# Mutating a minibinder against a DUF2384 domain-containing protein

Target, a DUF2384 domain-containing protein from Oceanospirillaceae: MNSNQKQGSEALAAINALFPEVDIMTPAGNLSAVRKGVSGEALRSIVNIVGERNLIAKTIGKDVSTLSKSYRLKRLSPIASDNLIGTLRVYVRAVMIYDSVDVAKEWMNTSIPALGGEIPISLLDTHAGRELVNLTLRKIESGEYV

Starting design, a helical minibinder of 77 residues: SKYIKEMEELAEEITKILKKEIPQEEVEEYKKLMALAIYGTPKLGRKAKKKLKKLSKKESKEVRRLFKKFFKAQDQL

Predicted structure:
């Protein structure tokens, strides 16, 4: 197991630990986690694991300069929780597919011709953008071209 | 981009032919590399192209012909 694979396993394990009763990668687990609401402490952990402070702030409707104020909340709003978990699910999928945090982050931060030159990380703040990125990741995973 | 669509169509055609000519596990390796060429970063795509060129040298004339078209489209990205 090379260092990139070890980082991938550790990052995924850390994320799984934030949602110990559900698998957020399933539709039912996603719904359950959103309805429970993401805690401010979980938000802090997600920021530490994923990075991308500007994306995460935008995803939950905050300026990056005030993001840390949300760390004290018992739980985020349902809308913020939904958006944050949606973004997190894209991150998890990319790391799983590439089996490397570094490769996944590079892909997410590079202009991709198959996305019309868009940068995947810039698409994750909306549901439509996350769906497009998820579709592209599935094509990489499966080798299905349609 | 029309070049992405062309690569997707060529990859599907190449996969169909390979399934008839080589073992399934080798087909899967080609499919993964072609997906990286189409949907990966330019850096990953160039790495995939290099591997595809090496692997495809031993394949049938038709497969090699289709890969030439695939790489030509890739160069336009």
């Amino acid at each position: 197991m090379n260092s990139n694979q070890k980082q991938g396993s550790e990052a995924l394990a850390a994320i799984n630990a934030l949602f110990p009763e559900v698998d957020i990668m399933t539709p039912a687990g996603n719904l359950s986690a959103v309805r429970k609401g993401v805690s401010g402490e979980a938000l802090r952990s997600i920021v530490n694991i994923v990075g991308e402070r500007n994306l995460i702030a935008k995803t939950i409707g905050k300026d990056v300069s005030t993001l840390s104020k949300s760390y004290r909340l018992k739980r985020l709003s349902p809308i913020a929780s939904d958006n944050l978990i949606g973004t997190l699910r894209v991150y998890v999928r990319a790391v799983m597919i590439y089996d490397s945090v570094d490769v996944a982050k590079e892909w997410m931060n590079t202009s991709i011709p198959a996305l019309g030159g868009e940068i995947p990380i810039s698409l994750l703040d909306t549901h439509a953008g996350r769906e497009l990125v998820n579709l592209t990741l599935r094509k990489i995973e499966s080798g299905e071209y349609v | 981009s029309k070049y992405i669509k062309e690569m997707e169509e060529l990859a599907e055609e190449i996969t169909k032919i390979l399934k008839k000519e080589i073992p399934q596990e080798e087909v899967e390796e080609y499919k993964k590399l072609m997906a990286l060429a189409i949907y990966g970063t330019p850096k990953l795509g160039r790495k995939a192209k290099k591997k595809l060129k090496k692997l495809s040298k031993k394949e049938s004339k038709e497969v090699r012909r289709l890969f030439k078209k695939f790489f030509k489209a890739q160069d336009q990205l």

The site on the target combined helical residues, including Tyr98, Trp107, Thr136, Lys139 and Ile140, with two loops, one spanning Thr110 to Ala114 and the other Gly143 to Tyr145. The binder met it mainly through helices 1 and 2 and the short loop leading into helix 3. Below, residues numbered up to 77 belong to the binder and higher numbers to the target.

All structures and binding effects here were computed, and experiments would be needed to confirm them. Each mutant was made from, and compared with, the parent sequence, meaning the best design up to that point.

1. Gly40→Trp and Pro42→Leu were made together. Gly40, in the loop after helix 2, grazed target Tyr98, Trp107, Ile112 and Pro113, while Pro42, at the start of helix 3, lay lightly against Thr110, Ser111 and Pro113. Predicted affinity decreased sharply, and the mutant could not be placed reliably on the target. Tryptophan may have been too large for this close approach, or losing glycine and proline may have altered the turn, but the two mutations could not be separated.

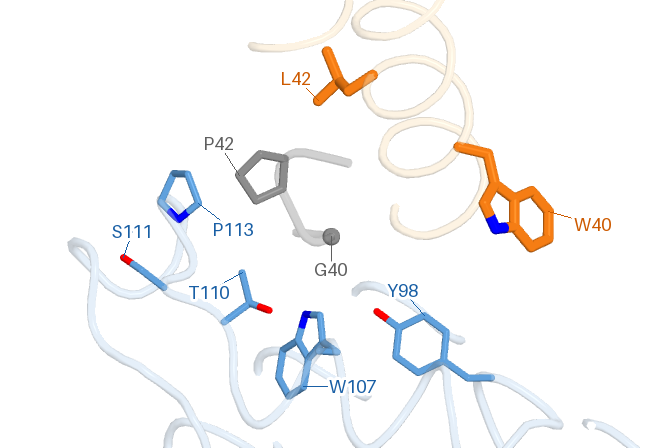
Gly40→Trp and Pro42→Leu overlaid on the parent's pose near target Tyr98, Trp107 and Pro113, with old side chains gray, new ones orange and target residues blue. Throughout, dashed lines are the polar contacts of just the one model drawn; only those that persist from model to model count as bonds in the text.

2. Lys32→Arg changed a helix 2 residue that had no lasting contact with the target. Predicted binding was essentially unchanged, and the parent sequence stayed. The arginine reached the backbone of target Ile97 with a hydrogen bond, but such a bond at the rim may gain little over bonding to water.

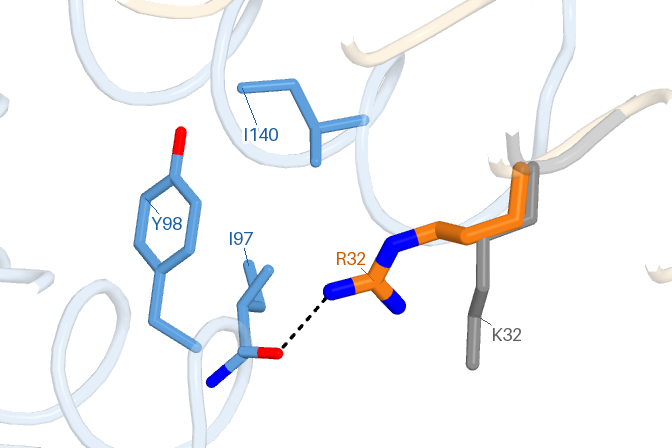
Lys32→Arg with target Ile97, Tyr98 and Ile140.

3. Lys16→Glu reversed a charge in helix 1, at a position that did not engage the target. The mutation was computed to be favorable and entered the parent sequence. Glu16 made no steady contact either, so the interface did not explain the gain. A better charge balance on this lysine-rich binder was one possibility.

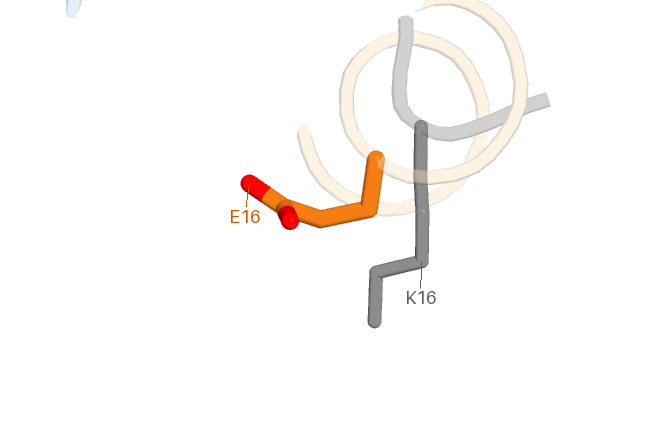
Lys16→Glu, with no target residue near enough to draw.

4. Met34→Leu was paired with Val63→Ile. Met34 in helix 2 rested against target Tyr145, whereas Val63 in helix 4 had no regular partner on the target. Predicted affinity increased, and both mutations were carried forward. Leu34 still lay against Tyr145, and Ile63 remained out of contact. The less flexible leucine may have supported the ring better, or isoleucine may have filled out the binder's own packing, but neither was tested alone.

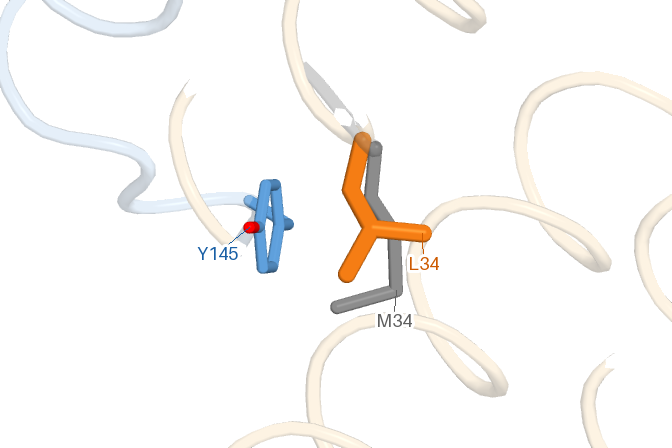
Met34→Leu beside target Tyr145.

5. Leu44→Gln put a polar side chain in helix 3, where leucine had touched target Tyr98 and Val103. This mutant was expected to be a stronger binder and became the parent sequence. Gln44 gave up Val103, but it stayed against Tyr98 and added a hydrogen bond to it. Tyrosine offers both a ring and a hydroxyl, so it plausibly suited a neighbor able to pack and hydrogen-bond at once.

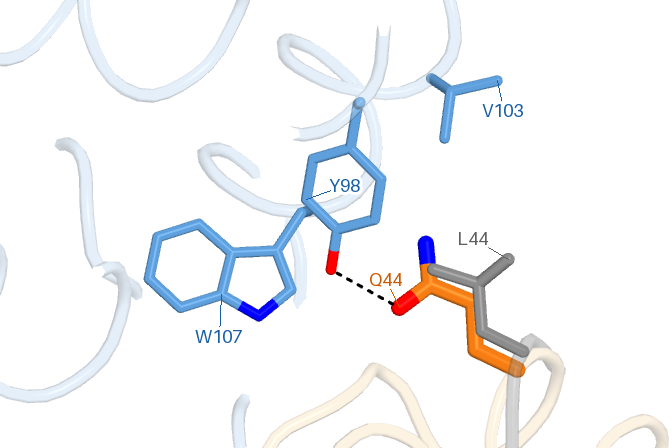
Leu44→Gln with target Tyr98, Val103 and Trp107.

6. Lys31→Phe came with Leu77→Gln. Lys31 in helix 2 had contacted target Gly143 and made a backbone hydrogen bond to Tyr145, and the terminal Leu77 had leaned on Pro113. Predicted binding was reduced, so neither was kept. Gln77 still touched Pro113, but Phe31 lay against Ser142 without the hydrogen bond, and binder Glu8 and Leu34 both lost Tyr145. A looser hold on that tyrosine was a likely cause, although the polar Gln77 could also have contributed.

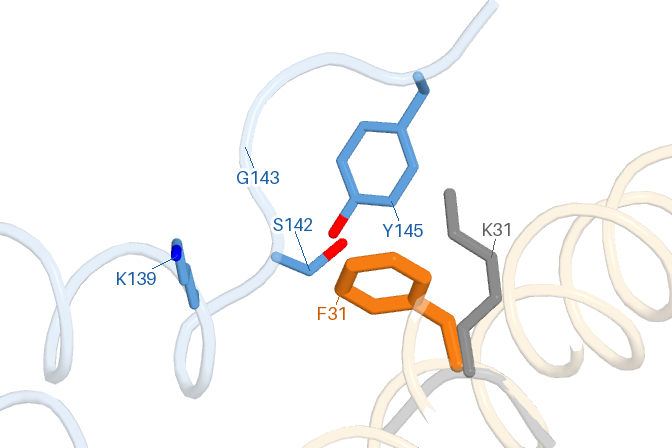
Lys31→Phe near target Ser142, Gly143 and Tyr145.

7. Tyr39→Phe removed a single hydroxyl from helix 2. Tyr39 had nestled among target Ala114, Thr136, Lys139, Ile140 and Tyr145, with its backbone hydrogen-bonded to Trp107 and its side chain to the backbone of Tyr145. The mutation was computed to be strongly unfavorable and was dropped. Phe39 preserved the ring contacts and the Trp107 bond, but the bond to Tyr145 vanished, as did the contact of binder Glu8 with that residue. The hydroxyl therefore appeared to pin the target's terminal loop in a way the ring alone could not.

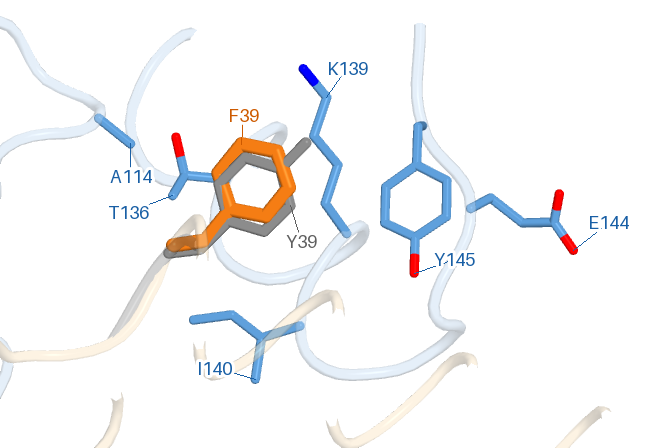
Tyr39→Phe among target Ala114, Thr136, Lys139, Ile140 and Tyr145.

8. Ile4→Lys was combined with Lys31→Phe. Ile4 in helix 1 had covered target Pro113 and Ala114, while Lys31 had met Gly143 and Tyr145. By the model, this mutant was far less likely to bind, and it was set aside. No dependable pose emerged. A charge against the nonpolar proline and alanine may have compounded a disturbance at position 31, but neither mutation was examined by itself.

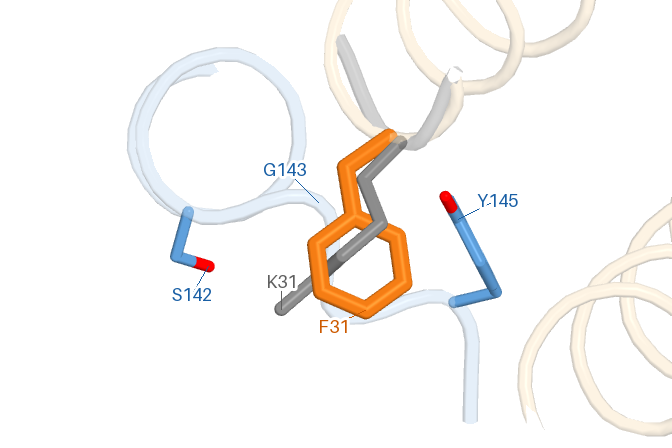
Lys31→Phe overlaid on the parent's pose, with target Ser142, Gly143 and Tyr145.

9. Glu8→Tyr replaced an acidic helix 1 residue that lay against target Tyr145. Predicted affinity decreased, and glutamate was retained. Tyr8 touched both Tyr145 and Val146, so the extra contact did not translate into better predicted binding. The negative charge of glutamate may have been useful near target Lys139.

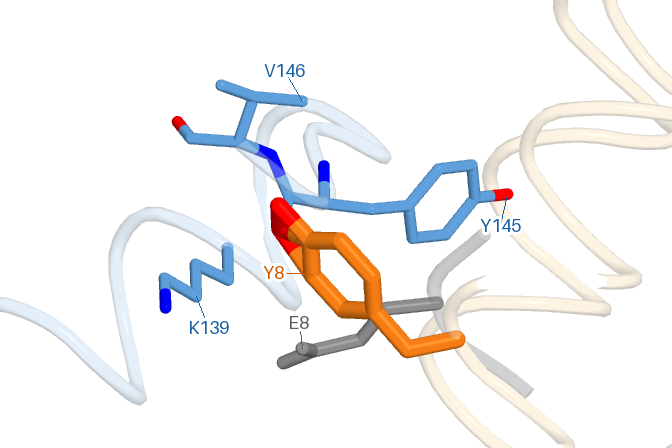
Glu8→Tyr with target Lys139, Tyr145 and Val146.

10. Glu8→Lys was made alongside Ala35→Leu. Glu8 had flanked target Tyr145, and Ala35 in helix 2 had sat against Ile140. The mutant was expected to be a much weaker binder and was not pursued. Lys8 kept Tyr145 but brought a positive charge close to Lys139, while Leu35 contacted Gly143 and Tyr145 instead of Ile140. Binder Thr15 gained a hydrogen bond to Tyr145 and Lys43 a salt bridge to Glu106, but Lys31 lost its backbone bond. Repulsion, crowding or both could have shifted the interface.

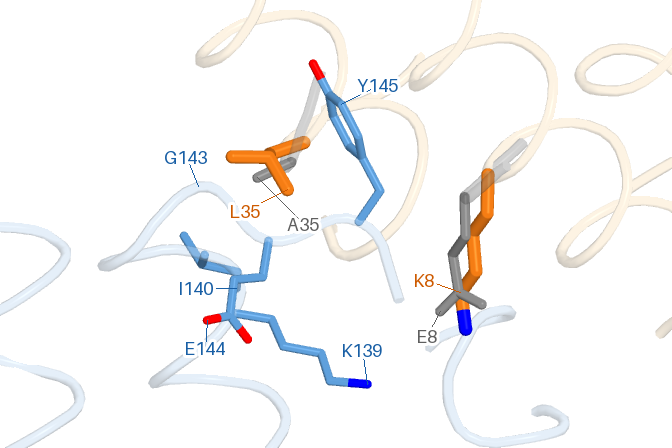
Ala35→Leu and Glu8→Lys with target Lys139, Ile140, Gly143 and Tyr145.

11. Tyr39→Trp enlarged the ring that sat among target Ala114, Thr136, Lys139 and Ile140 and hydrogen-bonded to the Tyr145 backbone. Predicted binding was greatly reduced, leaving the parent sequence in place. The model found no convincing arrangement of the complex. Like phenylalanine, tryptophan lacks the hydroxyl, and its wider ring may also have fitted the pocket poorly.

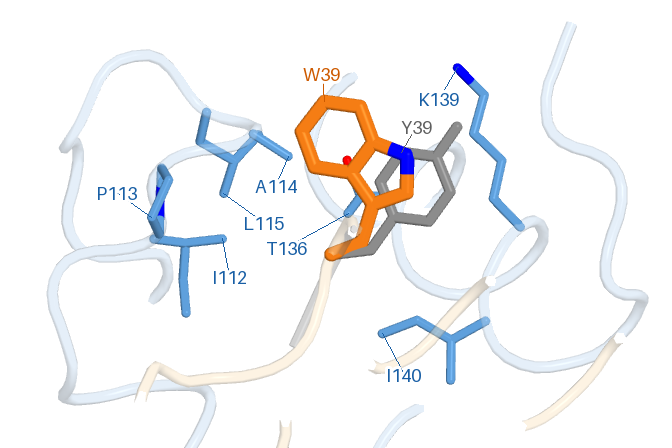
Tyr39→Trp overlaid on the parent's pose, with target Ala114, Thr136, Lys139 and Ile140.

12. Gly40→Tyr added a side chain to the loop residue that skimmed target Tyr98, Trp107, Ile112 and Pro113. The mutation was computed to be highly unfavorable and was discarded. Tyr40 did contact Tyr98 and Ile140, but binder Ala35 lost Ile140, Thr41 lost Ile112, and Gln44 lost its hydrogen bond to Tyr98. The ring seemed to wedge its neighbors off the surface, which suggested that bulk at position 40 could also have sufficed to disrupt the first mutant.

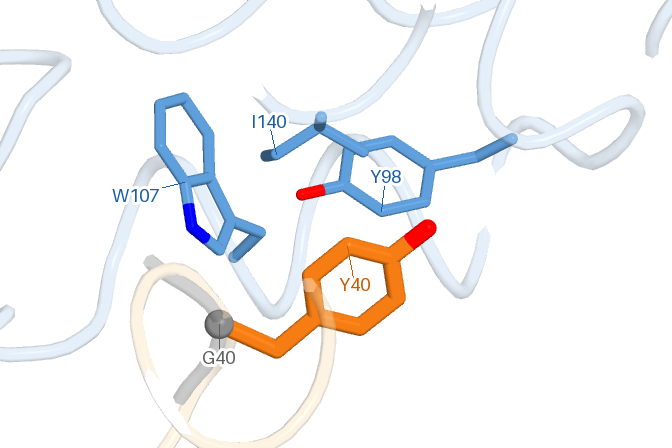
Gly40→Tyr with target Tyr98, Trp107 and Ile140.

13. Glu12→Ser and Ile38→Tyr both bordered target Tyr145, which Glu12 brushed from helix 1 and Ile38 pressed against from helix 2. Predicted affinity fell steeply, and the parent sequence stood. Ser12 remained a marginal contact, while Tyr38 left Tyr145 and formed a hydrogen bond with Ala114, backbone to backbone. Binder Tyr39 gained a bond to Lys139, but Leu34 lost Tyr145 and Ala35 lost Ile140. The larger residue at 38 probably disturbed the nonpolar packing, though a role for Ser12 was not excluded.

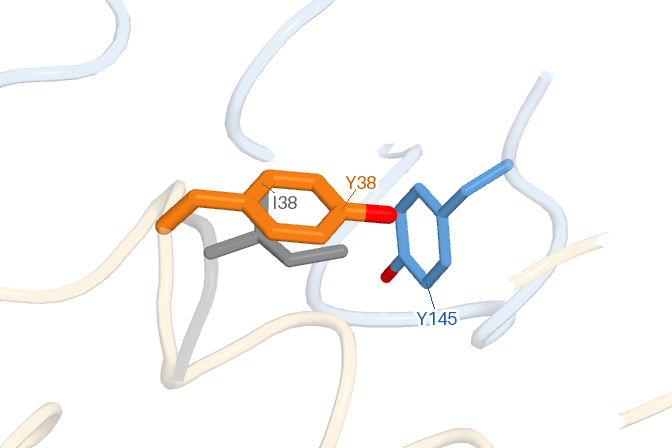
Ile38→Tyr beside target Tyr145.

14. Lys32→Arg was tried again in the current parent sequence, where the lysine still had no stable partner on the target. The mutation was computed to be neutral and was not adopted. This time arginine only grazed target Ile97, suggesting that its earlier hydrogen bond had been incidental.

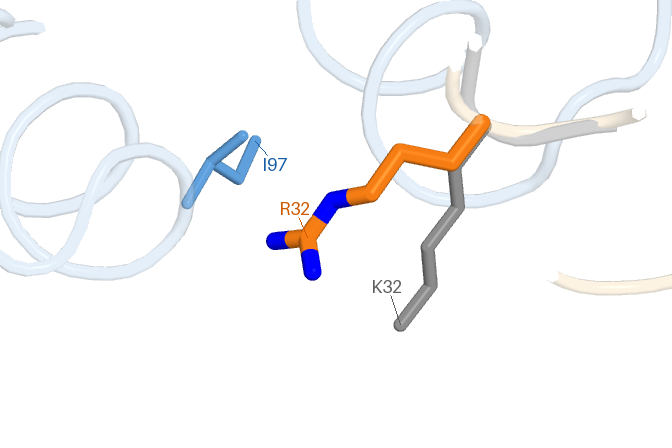
Lys32→Arg near target Ile97.

15. Lys51→Glu reversed a charge in helix 3, outside the contact surface. Predicted affinity stayed about level, and lysine remained. Glu51 did not engage the target either. Since the same substitution had helped at position 16, simply making the binder more negative seemed an incomplete explanation for that gain.

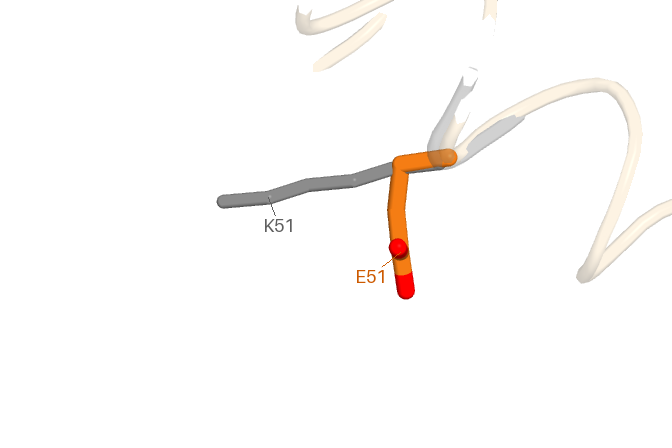
Lys51→Glu, with no target residue within drawing range.

16. Glu13→Lys made the opposite swap at a helix 1 position free of steady target contacts. The mutant was about as likely to bind as the parent sequence, by the model, and did not replace it. Lys13 also stayed clear of the target, which probably explained why either charge was tolerated.

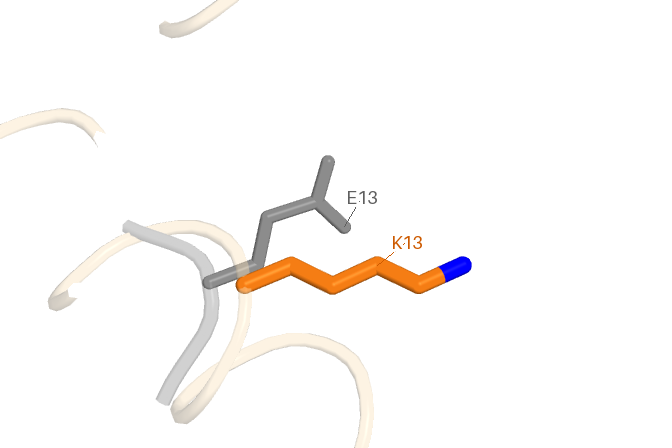
Glu13→Lys, with no target residue close enough to show.

17. Tyr39→His placed a smaller, polar ring where tyrosine had packed against target Ala114, Thr136, Lys139 and Ile140 and bonded to the Tyr145 backbone. A far weaker binder was expected, and tyrosine stayed. The position of the mutant on the target was too uncertain to interpret. Histidine can form hydrogen bonds but has a shorter reach, so all three replacements pointed to a need for tyrosine's hydroxyl at just that distance.

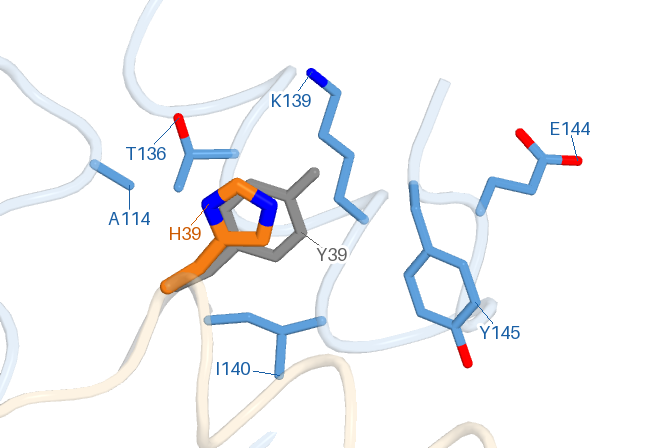
Tyr39→His overlaid on the parent's pose, with target Ala114, Thr136, Lys139, Ile140 and Tyr145.

18. Ala11→Ser was paired with Glu29→Val. Ala11 in helix 1 had touched target Tyr145, and Glu29 in helix 2 had no consistent contact. Predicted binding was about unchanged, and neither mutation was kept. Neither new residue held a contact with the target, and binder Glu8, Lys31 and Leu34 all lost their interactions with Tyr145. The contacts did not explain this tolerance, which cautioned against blaming earlier declines on those losses alone.

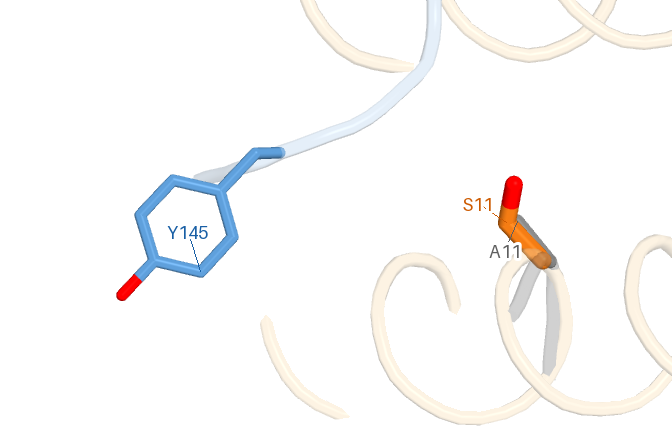
Ala11→Ser near target Tyr145.

The best design overall was the fifth mutant, carrying Lys16→Glu, Met34→Leu, Leu44→Gln and Val63→Ile. It was predicted to bind far better than the starting design, and its interface was modelled with confidence.

Final design: SKYIKEMEELAEEITEILKKEIPQEEVEEYKKLLALAIYGTPKQGRKAKKKLKKLSKKESKEIRRLFKKFFKAQDQL

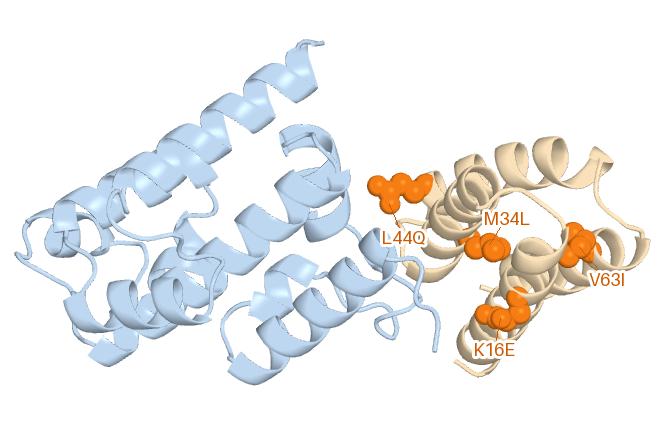
The whole final complex, with the target pale blue, the binder pale orange and side chains that differ from the start as orange spheres.

For this target, the predictions favored an interface centered on binder Tyr39, with its ring among target Ala114, Thr136, Lys139 and Ile140 and its hydroxyl bonded to the Tyr145 backbone. Next to it they favored Gly40, allowing Thr41 to lie against Trp107, Thr110 and Ile112, and Gln44 as a hydrogen-bonding partner for Tyr98. Glu8 was preferred near target Lys139 and Tyr145.

On less direct evidence from paired mutations, they favored a small Ala35 against target Ile140, aliphatic Leu34 and Ile38 with Lys31 around Tyr145, and nonpolar Ile4, Pro42 and Leu77 over Pro113. Away from the interface, Glu16 helped for unclear reasons, while positions 13, 32 and 51 tolerated the substitutions tried.

The predictions argued against other rings at position 39, bulk at 40 and tyrosine at 8, and more tentatively against larger residues at 35 and 38, phenylalanine at 31 and positive charge at 4 or 8. New contacts were of little predicted value when they came at the cost of the close fit around binder Tyr39 and Gly40.